The target is a transcriptional regulator from Pseudoclavibacter, or possibly one domain of it. Its binding site is largely helical, with a charged patch beside a more hydrophobic stretch and adjoining loops. The binder is an antibody Fv, numbered sequentially along each chain. All structures here are predicted, and each mutation's effect is read from a model's assessment of the interface, with nothing measured.

Target sequence: MTTATTSRLEVMNRLGRAMADPSRSRILMRLLDGPDYPARLASDLGLTRQNVSNHLTCLRDCGIVVGTPEGRQTRYEIADPHLTQSLTTLVGVVLAVDEAAPCQDTSCPVPGCCEPGS

Starting Fv: VH: QVQLQQSGAELVKPGASVKLSCKASGYLRVLYAMHWVKQRPGQGLEWIGEIITVIGIANYNQIFEGKATLTVDKSSTTAYLQLSSLTSEDSAVYYCARADLLYEALDYWGQGTSVTVSS VL: DIVMTQSPSSLTVTAGEKVTMTCKSSQSLTSSSDGEQYLTWYQQIPGQPPKLLIYWGSTRASGVPDRFTGSGSGTDFTLTISSVQAEDLAVYYCQNYYNRVLTFGVGTKLELK

Backbone model:
Amino acid sequence: MTTATTSRLEVMNRLGRAMADPSRSRILMRLLDGPDYPARLASDLGLTRQNVSNHLTCLRDCGIVVGTPEGRQTRYEIADPHLTQSLTTLVGVVLAVDEAAPCQDTSCPVPGCCEPGS
Amino acid sequence: QVQLQQSGAELVKPGASVKLSCKASGYLRVLYAMHWVKQRPGQGLEWIGEIITVIGIANYNQIFEGKATLTVDKSSTTAYLQLSSLTSEDSAVYYCARADLLYEALDYWGQGTSVTVSS
Amino acid sequence: DIVMTQSPSSLTVTAGEKVTMTCKSSQSLTSSSDGEQYLTWYQQIPGQPPKLLIYWGSTRASGVPDRFTGSGSGTDFTLTISSVQAEDLAVYYCQNYYNRVLTFGVGTKLELK
Repeated sequence: MTTATTSRLEVMNRLGRAMADPSRSRILMRLLDGPDYPARLASDLGLTRQNVSNHLTCLRDCGIVVGTPEGRQTRYEIADPHLTQSLTTLVGVVLAVDEAAPCQDTSCPVPGCCEPGS
Repeated sequence: QVQLQQSGAELVKPGASVKLSCKASGYLRVLYAMHWVKQRPGQGLEWIGEIITVIGIANYNQIFEGKATLTVDKSSTTAYLQLSSLTSEDSAVYYCARADLLYEALDYWGQGTSVTVSS
Repeated sequence: DIVMTQSPSSLTVTAGEKVTMTCKSSQSLTSSSDGEQYLTWYQQIPGQPPKLLIYWGSTRASGVPDRFTGSGSGTDFTLTISSVQAEDLAVYYCQNYYNRVLTFGVGTKLELK
């Protein structure tokens, strides 16, 4: 099994793009607790099994998770323990945002950071 | 299923410190926060702060900075609230409560610890 | 910080009646990333710790009876009890967690005639 990237910058960018989806981020946060299955993740997260399976396939194809067949189910887990450790620390991050100050550049491409004026 | 068992009632003098404990057991997630909540008799709920137990980082209500200290012992799954320089305003029931970080909701609560500061 | 305003402060009702109480926030509680309403309801029976009732504005916690319904979005939220029972006598609190600050409403007390 081969990863899609070899550089640290490429890994960082791929992780960022993968986590930009709220459903994939919720799945990754649950996988911090250990390996899990599509059906249980779907039930726990209030998502359809198809939606969870699609996201897990995407994460696997990106090299972020690995799947191990177990009978009729596949057990998924985060592929690299460095990622488990890093994501665990990331949940403690506080963004330095001044809610009273408007964004200086409304052309920022990152969704949710700057809301356009009406 | 999660259970939070808090330490027993405290009767303390003004100016003293007290350290309250909250032991978590059952099906614990790796990633959760333990919150602490104050409730004076006949009053509402007042948030003290939280600690993300796996990384040991605490976050406080500004009002309780300098008054409250949150710590955790991961090996015993026990969270602690220390209250310093006690006054009669600190007489209350103190709850620990676990948060699921995806929902930002306090899904399990301890039974509460009564602290009485007597002059 | 977000201000949470609950009304009414108290209600006195007859068993079997429908009860509605509100929680208003000073800012929208809708997440721009996932669209969920980050508004939580708790029940506190006298002498007991609070108990989670509703999260994400409308999702019942495990074991919460169907008579409890959370609704609303943005800044305006409602907790409805379709047919009040004796065991529902409690104080009900709304709560929000935003930018690492957790805020409770002051509560609505429900009493039975």

The charged patch comprises target Arg26, Arg30, Asp33 and Asp44, while the other stretch runs from Thr88 to Val94. Each mutant is compared with the template, the best design so far, which is initially the starting Fv.

## Mutant 1

The mutations are heavy Leu31Arg/light Ser32Lys. The leucine packs against target Val91, and the serine grazes target Gly112 and Glu115. Computed binding goes down, and no reliable pose emerges. A charged side chain may be a poor partner for Val91, though either mutation could be responsible.

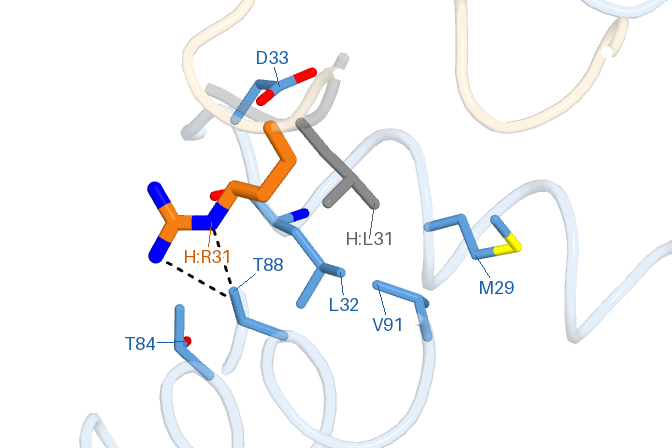
Heavy Leu31Arg near target Leu32, Asp33 and Val91, with the old side chain gray, the new one orange and target residues blue. Dashes in these pictures mark polar contacts in a single prediction; a bond that most other predictions lack is treated as absent in the text.

## Mutant 2

In heavy Arg29Asn/Tyr103Met, the original arginine forms salt bridges with target Asp33 and Asp44 and rests against target Arg30. The tyrosine hydrogen-bonds to the Asp44 backbone. The mutant is far inferior by the score, and its placement is uncertain. Asparagine cannot form salt bridges and methionine lacks the hydroxyl, so the hold on the acidic residues probably suffers.

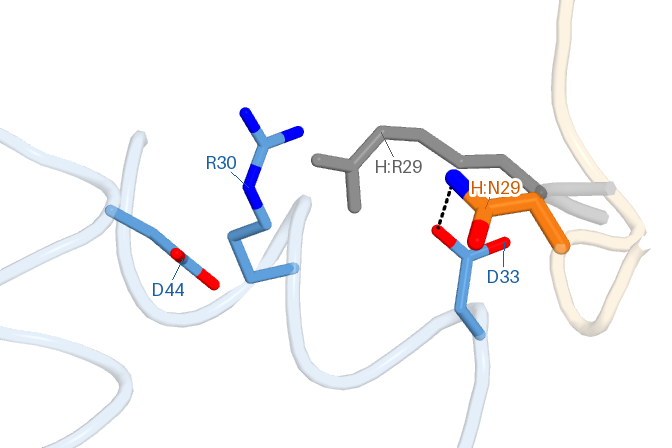
Heavy Arg29Asn with target Arg30, Asp33 and Asp44.

## Mutant 3

Heavy Leu31His/Tyr103Arg replaces the leucine on target Val91 and the tyrosine bonded to target Asp44. Computed binding goes down. No dependable pose shows why, although both substitutions tried at heavy 31 put a polar group against a hydrophobic partner.

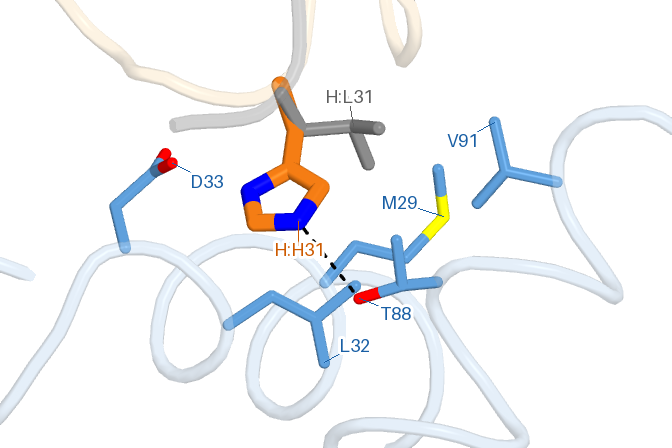
Heavy Leu31His near target Met29, Leu32 and Val91.

## Mutant 4

Light Tyr98Asp/Asn99Gln alters CDR-L3, where the tyrosine packs against and hydrogen-bonds to target Glu99, and the asparagine brushes target Leu95 and Glu99. By the score the mutant is inferior, with its pose unresolved. Aspartate plausibly repels the glutamate while offering less packing surface.

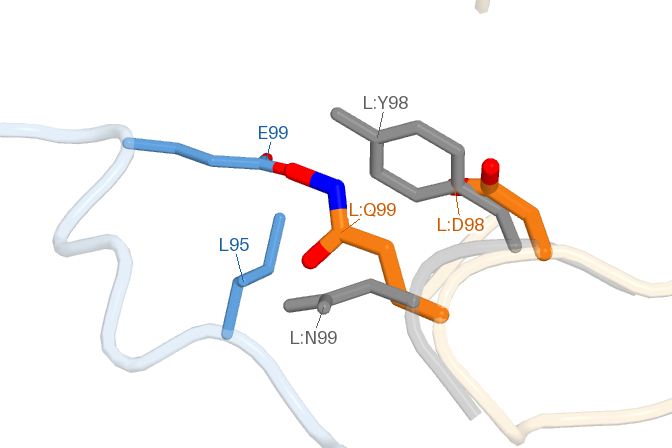
Light Tyr98Asp/Asn99Gln with target Leu95 and Glu99.

## Mutant 5

Heavy Tyr103Trp/light Trp56Tyr exchanges two aromatics, the first bonded to the target Asp44 backbone and the second lying against target Arg26. Computed binding is essentially unchanged, and the template stays. Heavy Trp103 only skims target Arg30, Asp44 and Leu45, while light Tyr56 hydrogen-bonds to Arg26. The lost and gained bonds may offset each other.

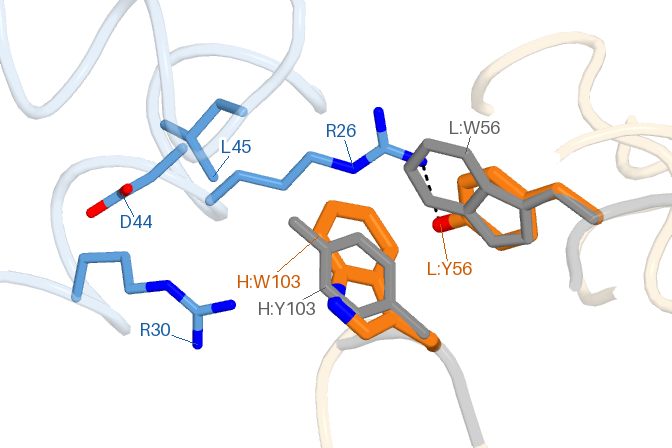
Heavy Tyr103Trp/light Trp56Tyr with target Arg26, Arg30, Asp44 and Leu45.

## Mutant 6

Heavy Val30Lys/Tyr103Arg changes the same tyrosine, along with a valine that packs against target Asp33 and makes a backbone hydrogen bond to it. Computed binding goes up, and this becomes the template. Both hydrogen bonds persist, and heavy Arg103 adds a salt bridge to target Asp44, despite the like charge of target Arg30 nearby. Heavy Leu31 and Ile52 gain packing on target Leu32 and Val91 respectively, while heavy Val54 leaves target Thr88. Added positive charge probably suits the two aspartates. Mutant 3 also carries Arg103, so the accompanying mutation evidently matters.

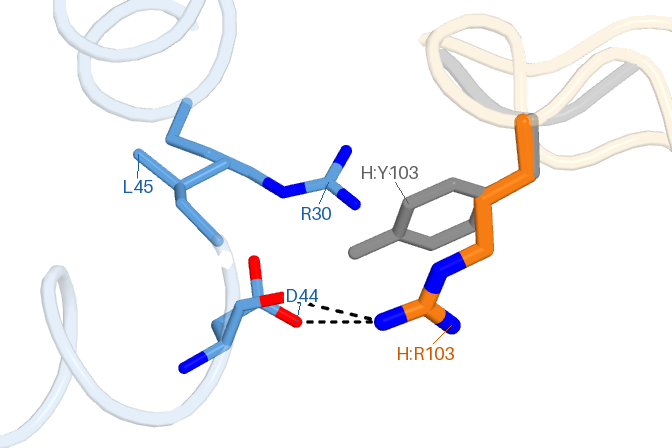
Heavy Tyr103Arg with target Arg30, Asp44 and Leu45.

## Mutant 7

The next pair is heavy Ile57Lys/Leu102Ile. Ile57 has no stable target contact, whereas Leu102 lies against target Arg26, Met29 and Arg30. The mutant is superior by the score and is carried forward. Heavy Lys57 hydrogen-bonds to the backbone of target Gly92, and heavy Ile102 keeps the leucine's partners while also reaching target Leu45. Either addition could explain the gain.

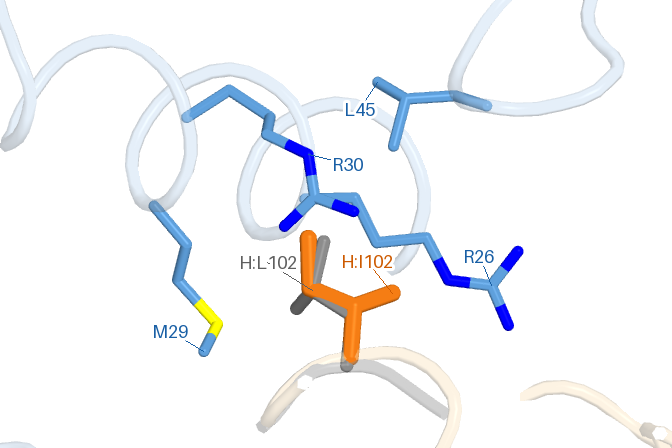
Heavy Leu102Ile with target Arg26, Met29, Arg30 and Leu45.

## Mutant 8

Heavy Ile52Ala/light Glu36Arg replaces an isoleucine packed against target Val91 and a glutamate at the fringe of target Arg26. Computed binding goes down sharply. Alanine makes no lasting contact, and the heavy Lys57 bond to target Gly92 disappears. Light Arg36 bonds to the backbone of target Leu45 and Gly46 but brings like charge near Arg26, and light Trp56 shifts from Arg26 to Leu45. The new bonds apparently cannot offset these disruptions.

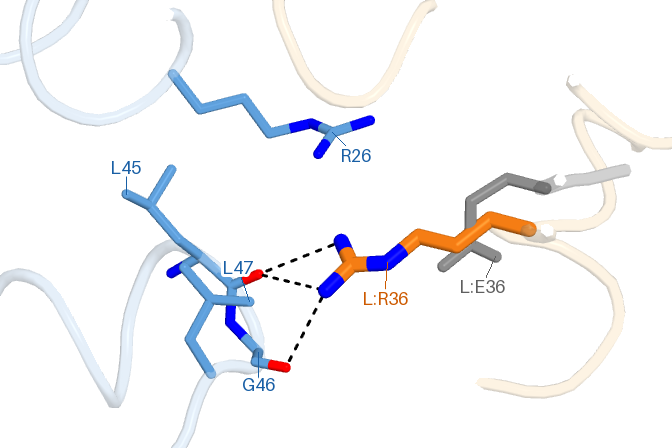
Light Glu36Arg with target Arg26, Leu45, Gly46 and Leu47.

## Mutant 9

Heavy Ile52Arg/light Glu36Gly changes the same neighbors of target Val91 and Arg26. The result is far inferior by the score. Heavy Arg52 hydrogen-bonds to the Val91 backbone in place of packing, and the glycine has no regular partner. Heavy Leu31 and Lys57 lose their bonds to target Asp33 and Gly92, and light Trp56 leaves Arg26. Losing the hydrophobic contact, the acidic side chain or both may unsettle the wider interface.

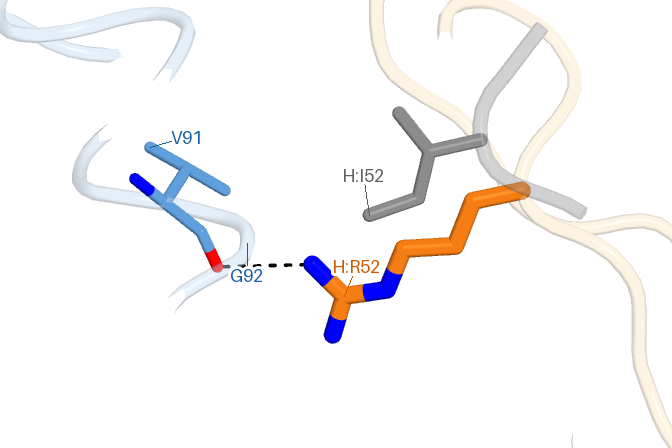
Heavy Ile52Arg with target Val91 and Gly92.

## Mutant 10

Heavy Ile52Val/Arg103Asn shortens the side chains that engage target Val91 and Asp44. Computed binding goes down. Neither replacement holds a steady contact, which suggests that both positions need reach, although their contributions cannot be separated.

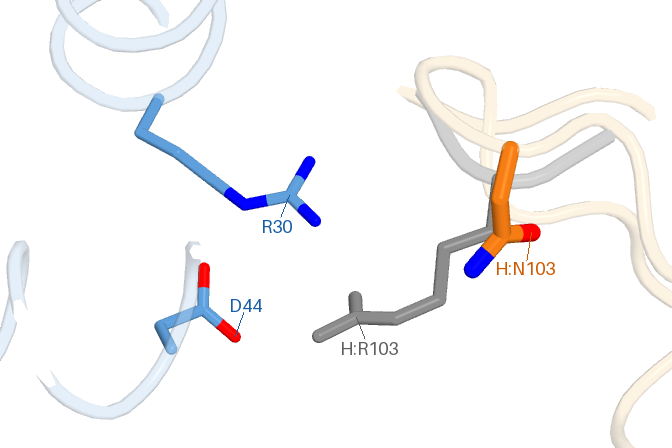
Heavy Arg103Asn with target Arg30 and Asp44.

## Mutant 11

In heavy Arg29Tyr/light Trp56Asp, the outgoing arginine bridges target Asp33 and Asp44, and the tryptophan covers target Arg26. By the score this mutant is far inferior, and it cannot be placed reliably. Aspartate could in principle pair with Arg26, but that seemingly fails to repay the lost aromatic surface and heavy-chain charge.

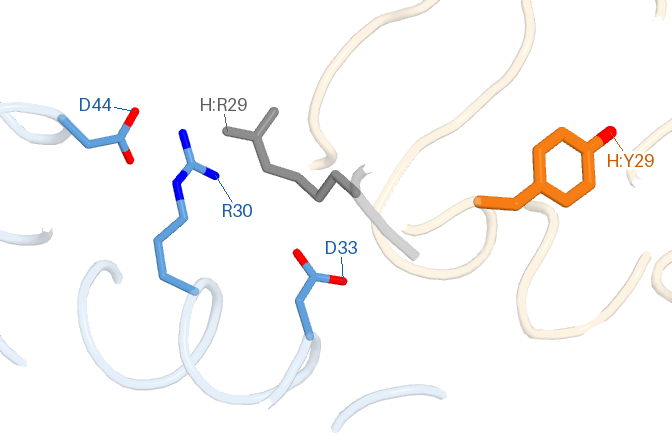
Heavy Arg29Tyr, laid onto the template's pose, with target Arg30, Asp33 and Asp44.

## Mutant 12

Heavy Arg29Asp/Leu101Trp reverses the charge facing target Asp33 and Asp44 and enlarges a leucine that lightly contacts target Met29 and Val91. Computed binding goes down steeply, with no trustworthy pose. Repulsion between aspartates is plausible, and tryptophan may add crowding. All three mutants lacking heavy Arg29 fare much worse, though each carries a second mutation.

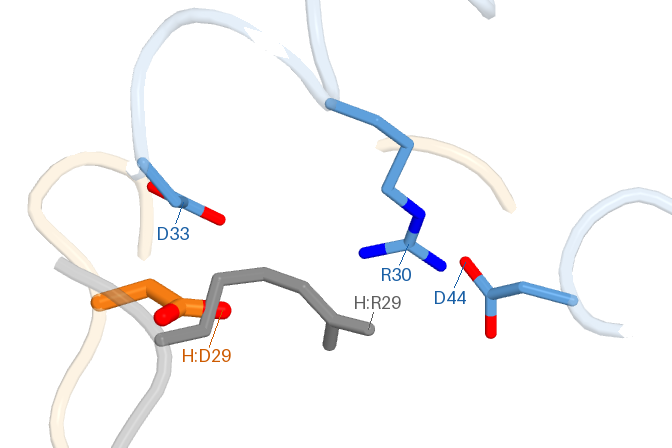
Heavy Arg29Asp with target Arg30, Asp33 and Asp44.

## Mutant 13

Heavy Ile55Leu/light Tyr38Lys changes an isoleucine resting on target Thr88 and Thr89 and a tyrosine in marginal contact with target Arg26. The mutant is superior by the score and becomes the template. Leucine retains both threonine contacts, while lysine puts like charge near Arg26, so the local contacts do not explain the gain. New packing of light Tyr98 against target Gly117 and Ser118 may contribute.

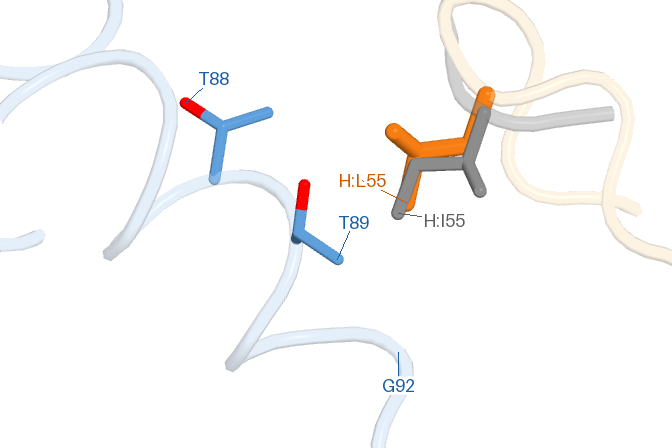
Heavy Ile55Leu with target Thr88, Thr89 and Gly92.

## Mutant 14

Heavy Ile102Asp/light Leu29Val replaces the isoleucine lying against target Arg26, Met29 and Arg30, and a leucine with no consistent target contact. Computed binding goes down markedly. Heavy Asp102 forms salt bridges with both arginines, and light Val29 remains unengaged. However, the bridges from heavy Arg103 to target Asp44 and from light Asp34 to Arg26 are lost. Burying a charge beside Met29 probably costs more than the new pairings return.

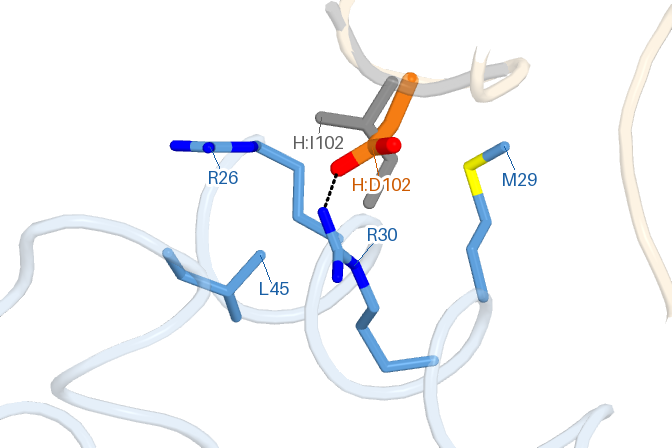
Heavy Ile102Asp with target Arg26, Met29, Arg30 and Leu45.

## Final design and preferences of the site

The best design is mutant 13, which combines heavy Val30Lys/Ile55Leu/Ile57Lys/Leu102Ile/Tyr103Arg with light Tyr38Lys. It is far superior to the starting Fv by the score, and its predicted interface carries moderate confidence.

Final Fv: VH: QVQLQQSGAELVKPGASVKLSCKASGYLRKLYAMHWVKQRPGQGLEWIGEIITVLGKANYNQIFEGKATLTVDKSSTTAYLQLSSLTSEDSAVYYCARADLIREALDYWGQGTSVTVSS VL: DIVMTQSPSSLTVTAGEKVTMTCKSSQSLTSSSDGEQKLTWYQQIPGQPPKLLIYWGSTRASGVPDRFTGSGSGTDFTLTISSVQAEDLAVYYCQNYYNRVLTFGVGTKLELK

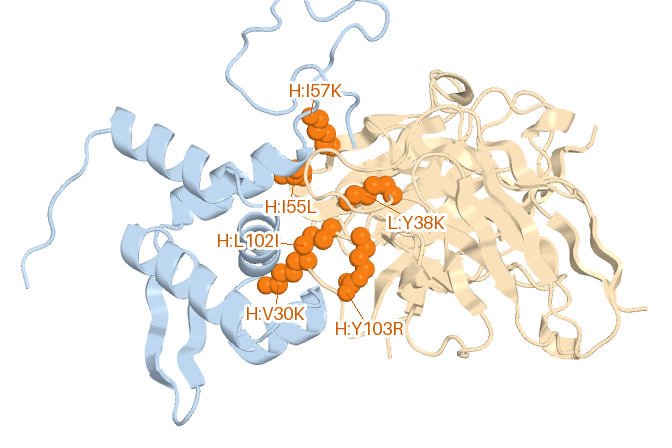
The final complex, with the target pale blue, the binder pale orange and side chains that differ from the start as orange spheres.

Because mutations come in pairs, individual preferences remain inferences. The predictions favor long, basic side chains near target Asp33 and Asp44, with arginine at heavy 29 and 103 and lysine at heavy 30. Lysine at heavy 57 reaches the target Gly92 backbone. Heavy Asp100 and light Asp34 pair with target Arg30 and Arg26, respectively.

The modelled interface also favors branched hydrophobic residues at heavy 31, 52, 55 and 102, against target Leu32, Val91, Thr88 and Thr89, and Met29, respectively. Aromatics suit light 56, beside target Arg26, and light 98, beside target Glu99 and the C-terminal tail.

The changes to avoid, on these predictions, are removing heavy Arg29, shortening heavy Ile52 or Arg103, and putting polar or charged residues at heavy 31, 52 or 102, even where they offer a new hydrogen bond or salt bridge.